The target is an AcrR family transcriptional regulator from Streptomyces: MSSSVQRKRIRKDPAARRAEIVDAAAAVALTEGLECVTLRRVAEDLAVRPGLISHYFPSAEGLVAEAFGSAATGELDRLLPARPPEDAPSRHLARFLARTSGEEYDVISRLWINARHLSRYRPVLRDRVALQESAWRGRLETLVRDGVDTGEFVTDDPVAATVQILVVLDGLGAHANTATPERPAAVLRMPITTAERELGLPPGTLDRTTG

The starting design is a 73-residue minibinder: MSLFDDDEDLDDPEYERLIDLIADLLDAVPEYQRQGYSPEQIYEIIKKKLKKQGFKKKDLKKFLAYLRVNLGI

The site centres on the target's helix and loop residues from Arg49 to Leu63, together with Thr38 to Arg40, Tyr121 to Val124, Arg11 and Pro14. All structures and binding outcomes here are computed predictions rather than measurements. Each variant mutates the best binder so far, called the parent, and is compared with it.

## Variant 1

Asp11 to Glu, in the binder's first helix, is predicted to impair binding. The side chain lengthens but keeps its charge. Neither design is placed reliably on the target, so contacts cannot explain the difference.

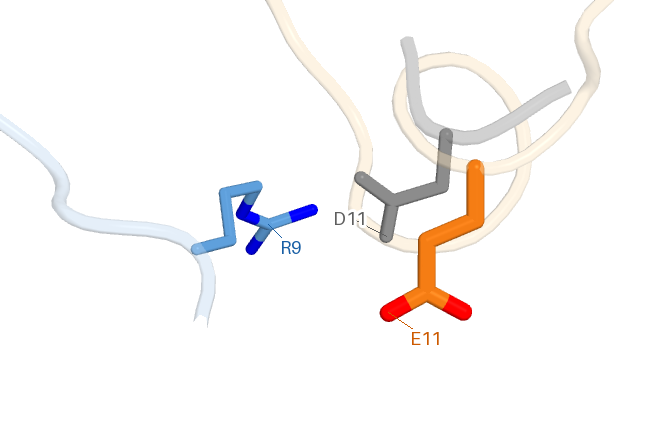
Asp11 to Glu near target Arg9, with the parent laid onto the variant's pose (old side chain gray, new orange, target residues blue). Here and below, any dashes link polar atoms that lie close in one sampled model; the description keeps to bonds found in a majority of the models.

## Variant 2

Arg34 to Glu, a charge reversal in the second helix, is also predicted to impair binding. The binder's placement remains uncertain, leaving the cause unclear.

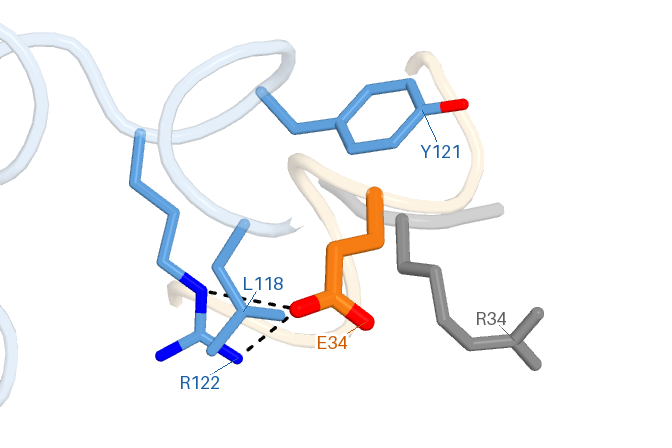
Arg34 to Glu, with target Leu118, Tyr121 and Arg122.

## Variant 3

Together, Asp11 to Glu and Leu26 to Gly are predicted to improve binding greatly, and both are carried forward. Glu11 makes no persistent contact, but the backbone of Gly26, in the second helix, hydrogen-bonds to that of target Ala60. Since Glu11 alone is unfavorable, the gain points to Gly26. Removing the leucine side chain probably lets the two backbones meet.

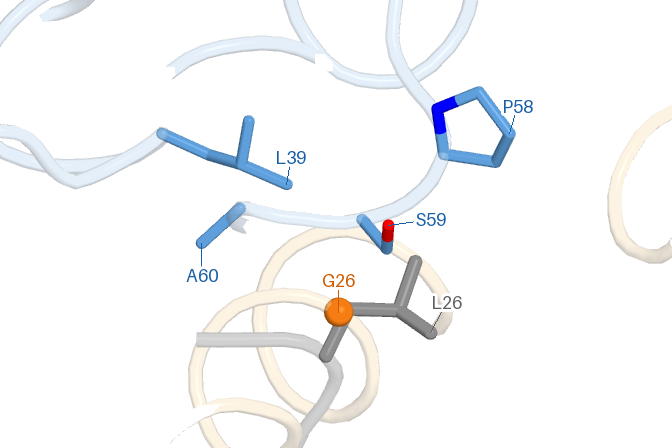
Leu26 to Gly, with target Leu39, Pro58, Ser59 and Ala60.

## Variant 4

Combining Glu11 to Phe with Leu71 to Asn is predicted to impair binding severely. In the parent, Glu11 has no steady partner, and Leu71, in the fourth helix, only grazes target Ser59 and Val124. These sparse contacts do not explain why the variant loses its defined placement, and neither mutation can be singled out.

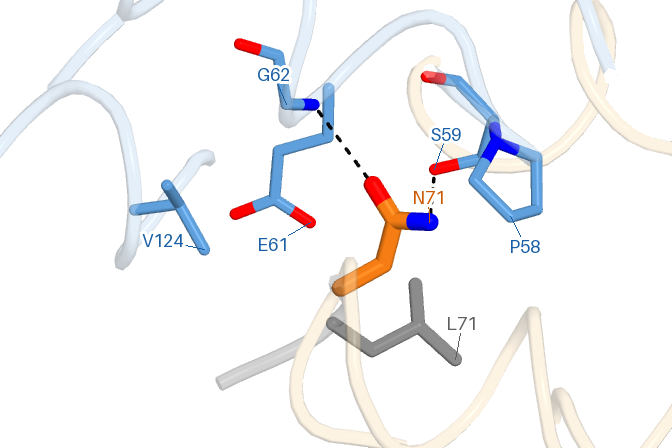
Leu71 to Asn, with target Ser59, Glu61 and Val124.

## Variant 5

Lys48 to Arg, in the third helix, leaves predicted binding essentially unchanged, and the parent stays. Both residues are positive, and neither engages the target consistently. Elsewhere, binder Phe63 shifts from target Pro58 to His55, and binder Tyr66 loses contact with target Tyr56, with no evident net effect.

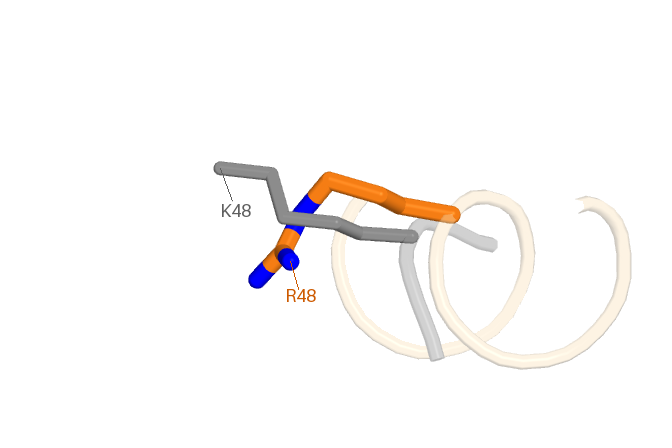
Lys48 to Arg, with no target residue near enough to draw.

## Variant 6

Asn70 to Trp, in the fourth helix, is predicted to impair binding sharply. Asn70 rests against target Pro58 and hydrogen-bonds to both the backbone and side chain of target Ser59. The variant no longer docks reliably, plausibly because a bulky indole cannot reproduce the bonds of a compact amide.

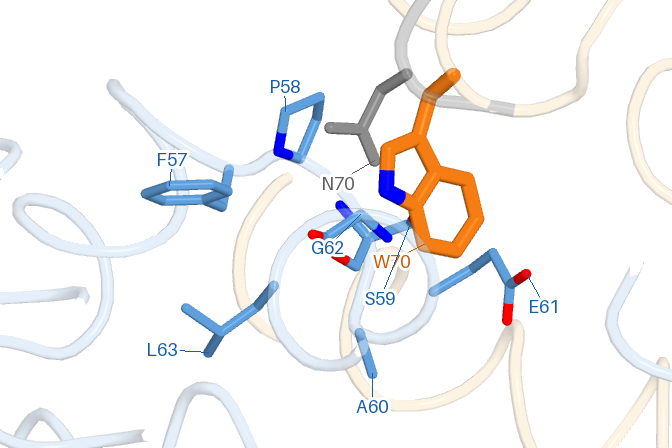
Asn70 to Trp, laid onto the parent's pose, with target Phe57 through Leu63.

## Variant 7

Ile22 to Gly, in the second helix, is predicted to improve binding and gives a new parent. Isoleucine packs against target Ser54 and Pro58, whereas glycine only brushes them. Binder Glu11 also gains a salt bridge to target Arg9, while binder Glu16 loses one to target Arg49. Less bulk may let the helix settle more comfortably, outweighing glycine's usual cost to helix stability.

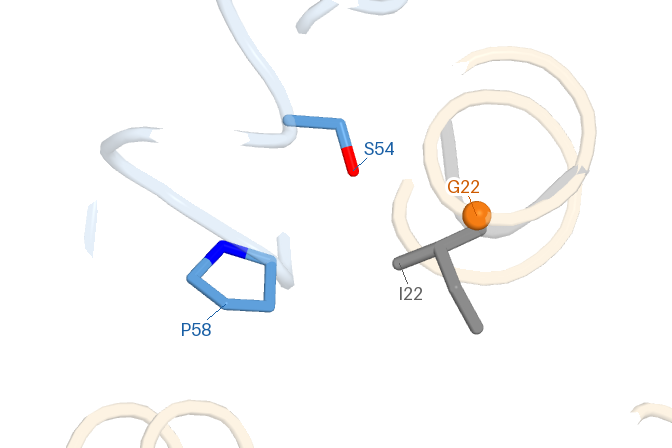
Ile22 to Gly, with target Ser54 and Pro58.

## Variant 8

Ile19 to Leu and Asp27 to Glu, both in the second helix, are together predicted to impair binding greatly. Leu19 retains the contacts with target Gly51, Ser54 and His55. Glu27 still hydrogen-bonds to the backbone of target Leu39 and Arg40, but trades packing against Thr38 for Arg40.

Elsewhere, binder Tyr15 loses its hold on target His55, and the salt bridge exchange of variant 7 reverses. These conservative mutations may therefore shift the wider interface, although their separate effects are unknown.

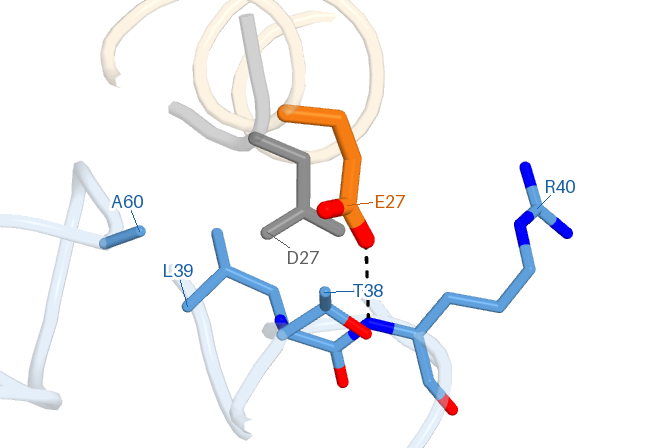
Asp27 to Glu, with target Thr38, Leu39, Arg40 and Ala60.

## Variant 9

Pro30 to Asp, further along the second helix, is predicted to impair binding severely. The proline ring lies against target Ala60 and Arg122, and without it no dependable binding mode emerges. This spot appears to prefer compact, nonpolar packing to a negative charge, despite the nearby arginine.

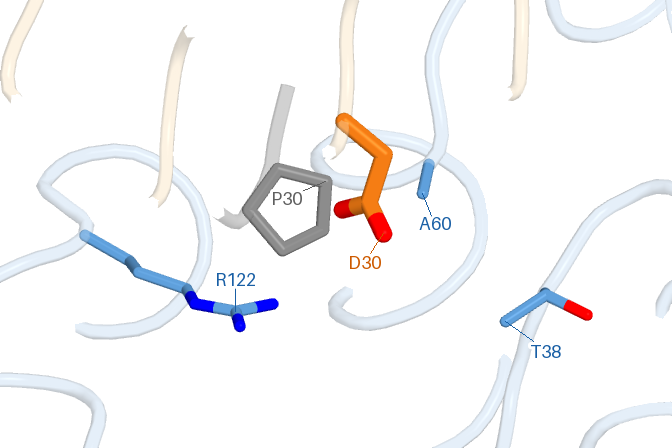
Pro30 to Asp, with target Thr38, Ala60 and Arg122.

## Variant 10

For Ala23 to Phe, the prediction is a large impairment of binding. Ala23, in the second helix, sits against target Pro50 while its backbone hydrogen-bonds to target Ser54. So close an approach probably leaves no room for an aromatic ring, consistent with the variant's uncertain placement.

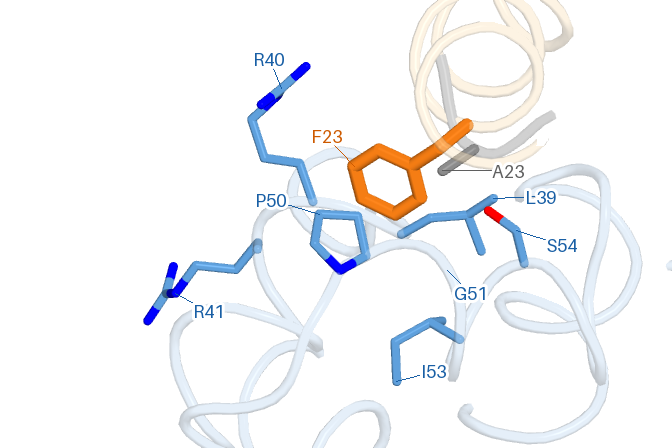
Ala23 to Phe, with target Leu39, Pro50 and Ser54.

## Variant 11

Gly22 to Gln is predicted to impair binding greatly. Like glycine, glutamine only skims target Ser54 and Pro58. However, binder Leu10 loses its packing with target His55, and binder Asn70 its bond to the backbone of target Ser59. The longer side chain may displace the binder in a way that new contacts, from binder Glu16 to target Arg49 and binder Ala23 to target Leu39, cannot offset.

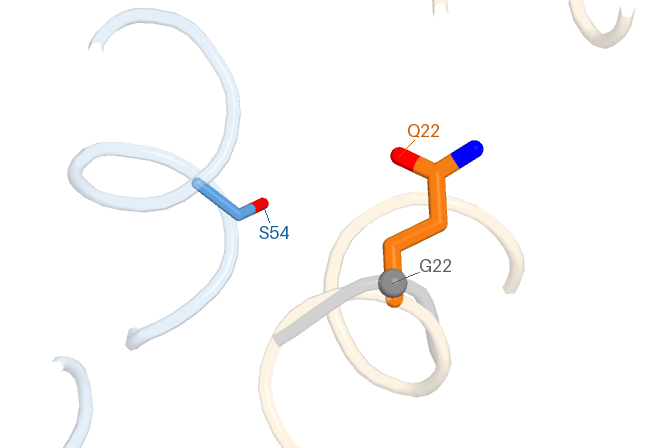
Gly22 to Gln, with target Ser54.

## Variant 12

Gly22 to Ala makes little difference to predicted binding, and the parent keeps glycine. The marginal contacts with target Ser54 and Pro58 persist, suggesting that there is room for a methyl group.

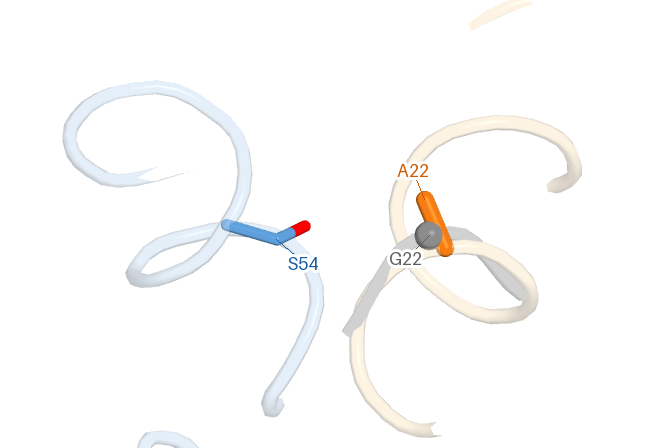
Gly22 to Ala, with target Ser54.

## Variant 13

Gly22 to Thr is predicted to impair binding. Threonine forms a hydrogen bond to target Ser54, which glycine hardly reaches, but its branched side chain may cost more than the bond returns. Isoleucine, glutamine and threonine all trail glycine while alanine matches it, implying a preference for small residues.

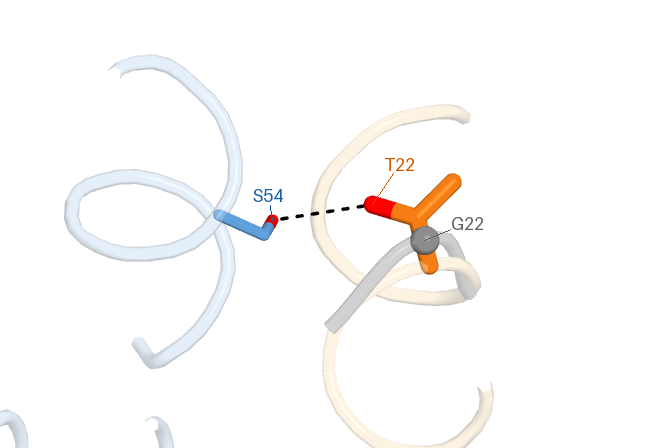
Gly22 to Thr, with target Ser54.

## Variant 14

Pairing Asp27 to Glu with Asn70 to Ser is predicted to impair binding severely. Both parent residues hydrogen-bond to the target's backbone, Asp27 at Leu39 and Arg40, and Asn70 at Ser59 and Gly62. The variant cannot be placed with confidence. Lengthening one side chain and shortening the other may spoil these bonds, though either mutation could dominate.

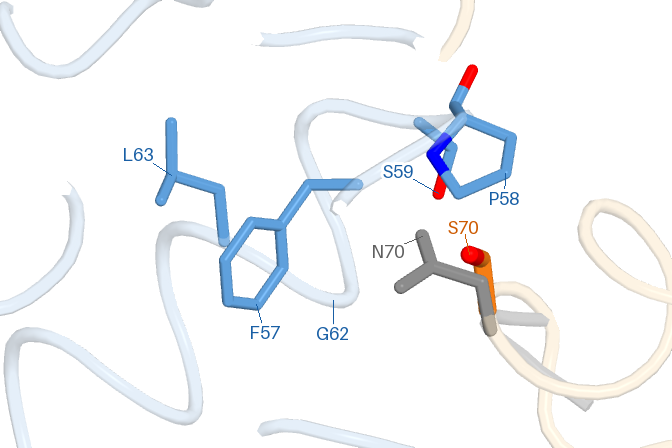
Asn70 to Ser, laid onto the parent's pose, with target Pro58, Ser59 and Gly62.

## Variant 15

Phe63 to Leu with Leu67 to Val, in the fourth helix, strongly impairs predicted binding. Both parent side chains pack against target Pro58, and the variant has no reliable docking position. The smaller pair probably covers the proline ring less well, but the two mutations are not tested separately.

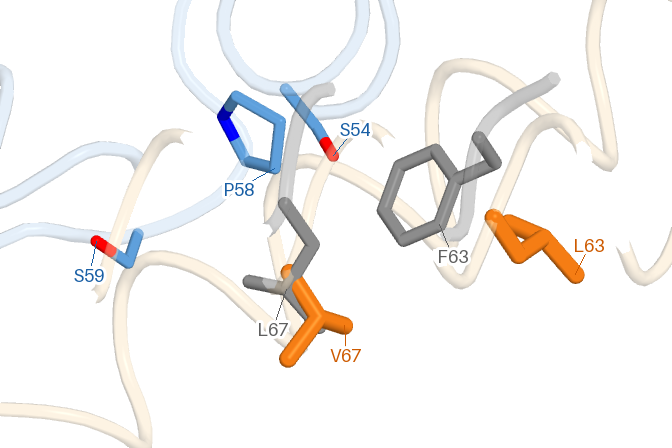
Phe63 to Leu and Leu67 to Val, laid onto the parent's pose, with target Ser54, Pro58 and Ser59.

## Variant 16

Tyr66 to Arg, in the same helix, is predicted to improve binding and is carried forward. Tyrosine lies against target Tyr56 and Pro58. Arginine keeps the Pro58 contact and exchanges the other for a hydrogen bond to target His55. A long, flexible donor seems to suit this position, even though binder Glu11 loses its salt bridge to target Arg9.

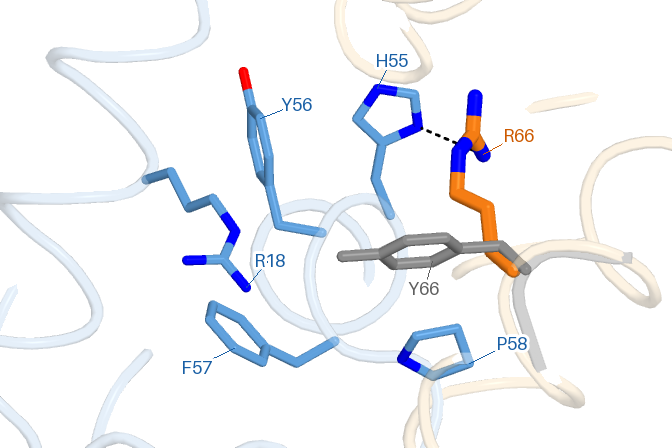
Tyr66 to Arg, with target His55, Tyr56 and Pro58.

## Variant 17

Asn70 to Glu is predicted to impair binding and is not retained. Glutamate packs against target Phe57, Pro58 and Gly62 but lacks asparagine's hydrogen bonds to Ser59 and Gly62. Binder Val29 also loses contact with target Ser59. A longer, charged side chain with no hydrogen-bond donor probably fits this segment poorly.

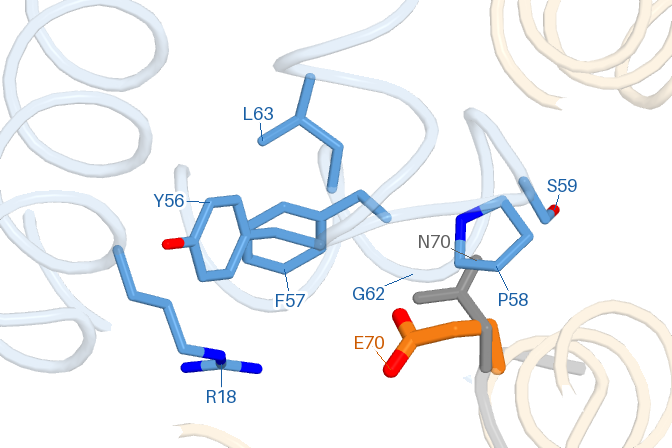
Asn70 to Glu, with target Phe57, Pro58, Ser59 and Gly62.

## The resulting design

The best design is variant 16, which carries Asp11 to Glu, Ile22 to Gly, Leu26 to Gly and Tyr66 to Arg. Its interface is modelled with confidence, and it is predicted to bind far better than the starting design.

Its sequence is: MSLFDDDEDLEDPEYERLIDLGADLGDAVPEYQRQGYSPEQIYEIIKKKLKKQGFKKKDLKKFLARLRVNLGI

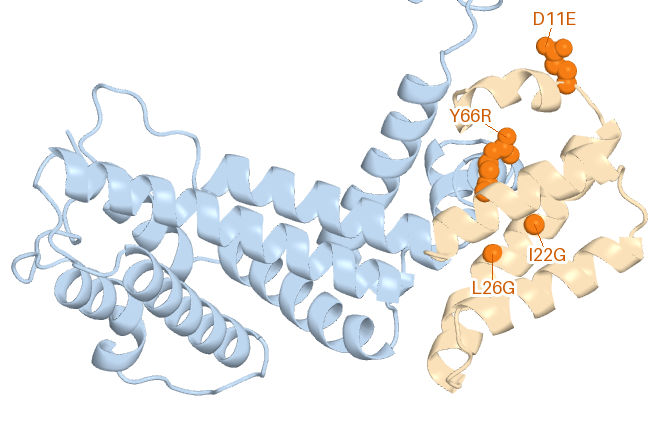
The final complex, with the target pale blue, the binder pale orange and side chains that differ from the start as orange spheres.

The predictions favor a binder whose second helix lies close to the target, with glycine at position 26, glycine or alanine at 22, alanine at 23 and proline at 30. They also favor keeping Ile19 against target Gly51 and His55, and Asp27 at the backbone of target Leu39 and Arg40, although neither is varied alone. Binder Asp20 and Asp24 form modelled salt bridges to target Arg49 and Arg40, and binder Asp7, Leu10 and Tyr15 gather around target His55, but these positions are untested.

On the fourth helix, the predictions favor the large hydrophobic pair Phe63 and Leu67 over target Pro58, arginine at 66 to reach target His55, and asparagine at 70 to bond with target Ser59 and Gly62. They argue against adding bulk at positions 22, 23 or 26, placing an acid at 30, or giving up the hydrogen bonds of Asn70.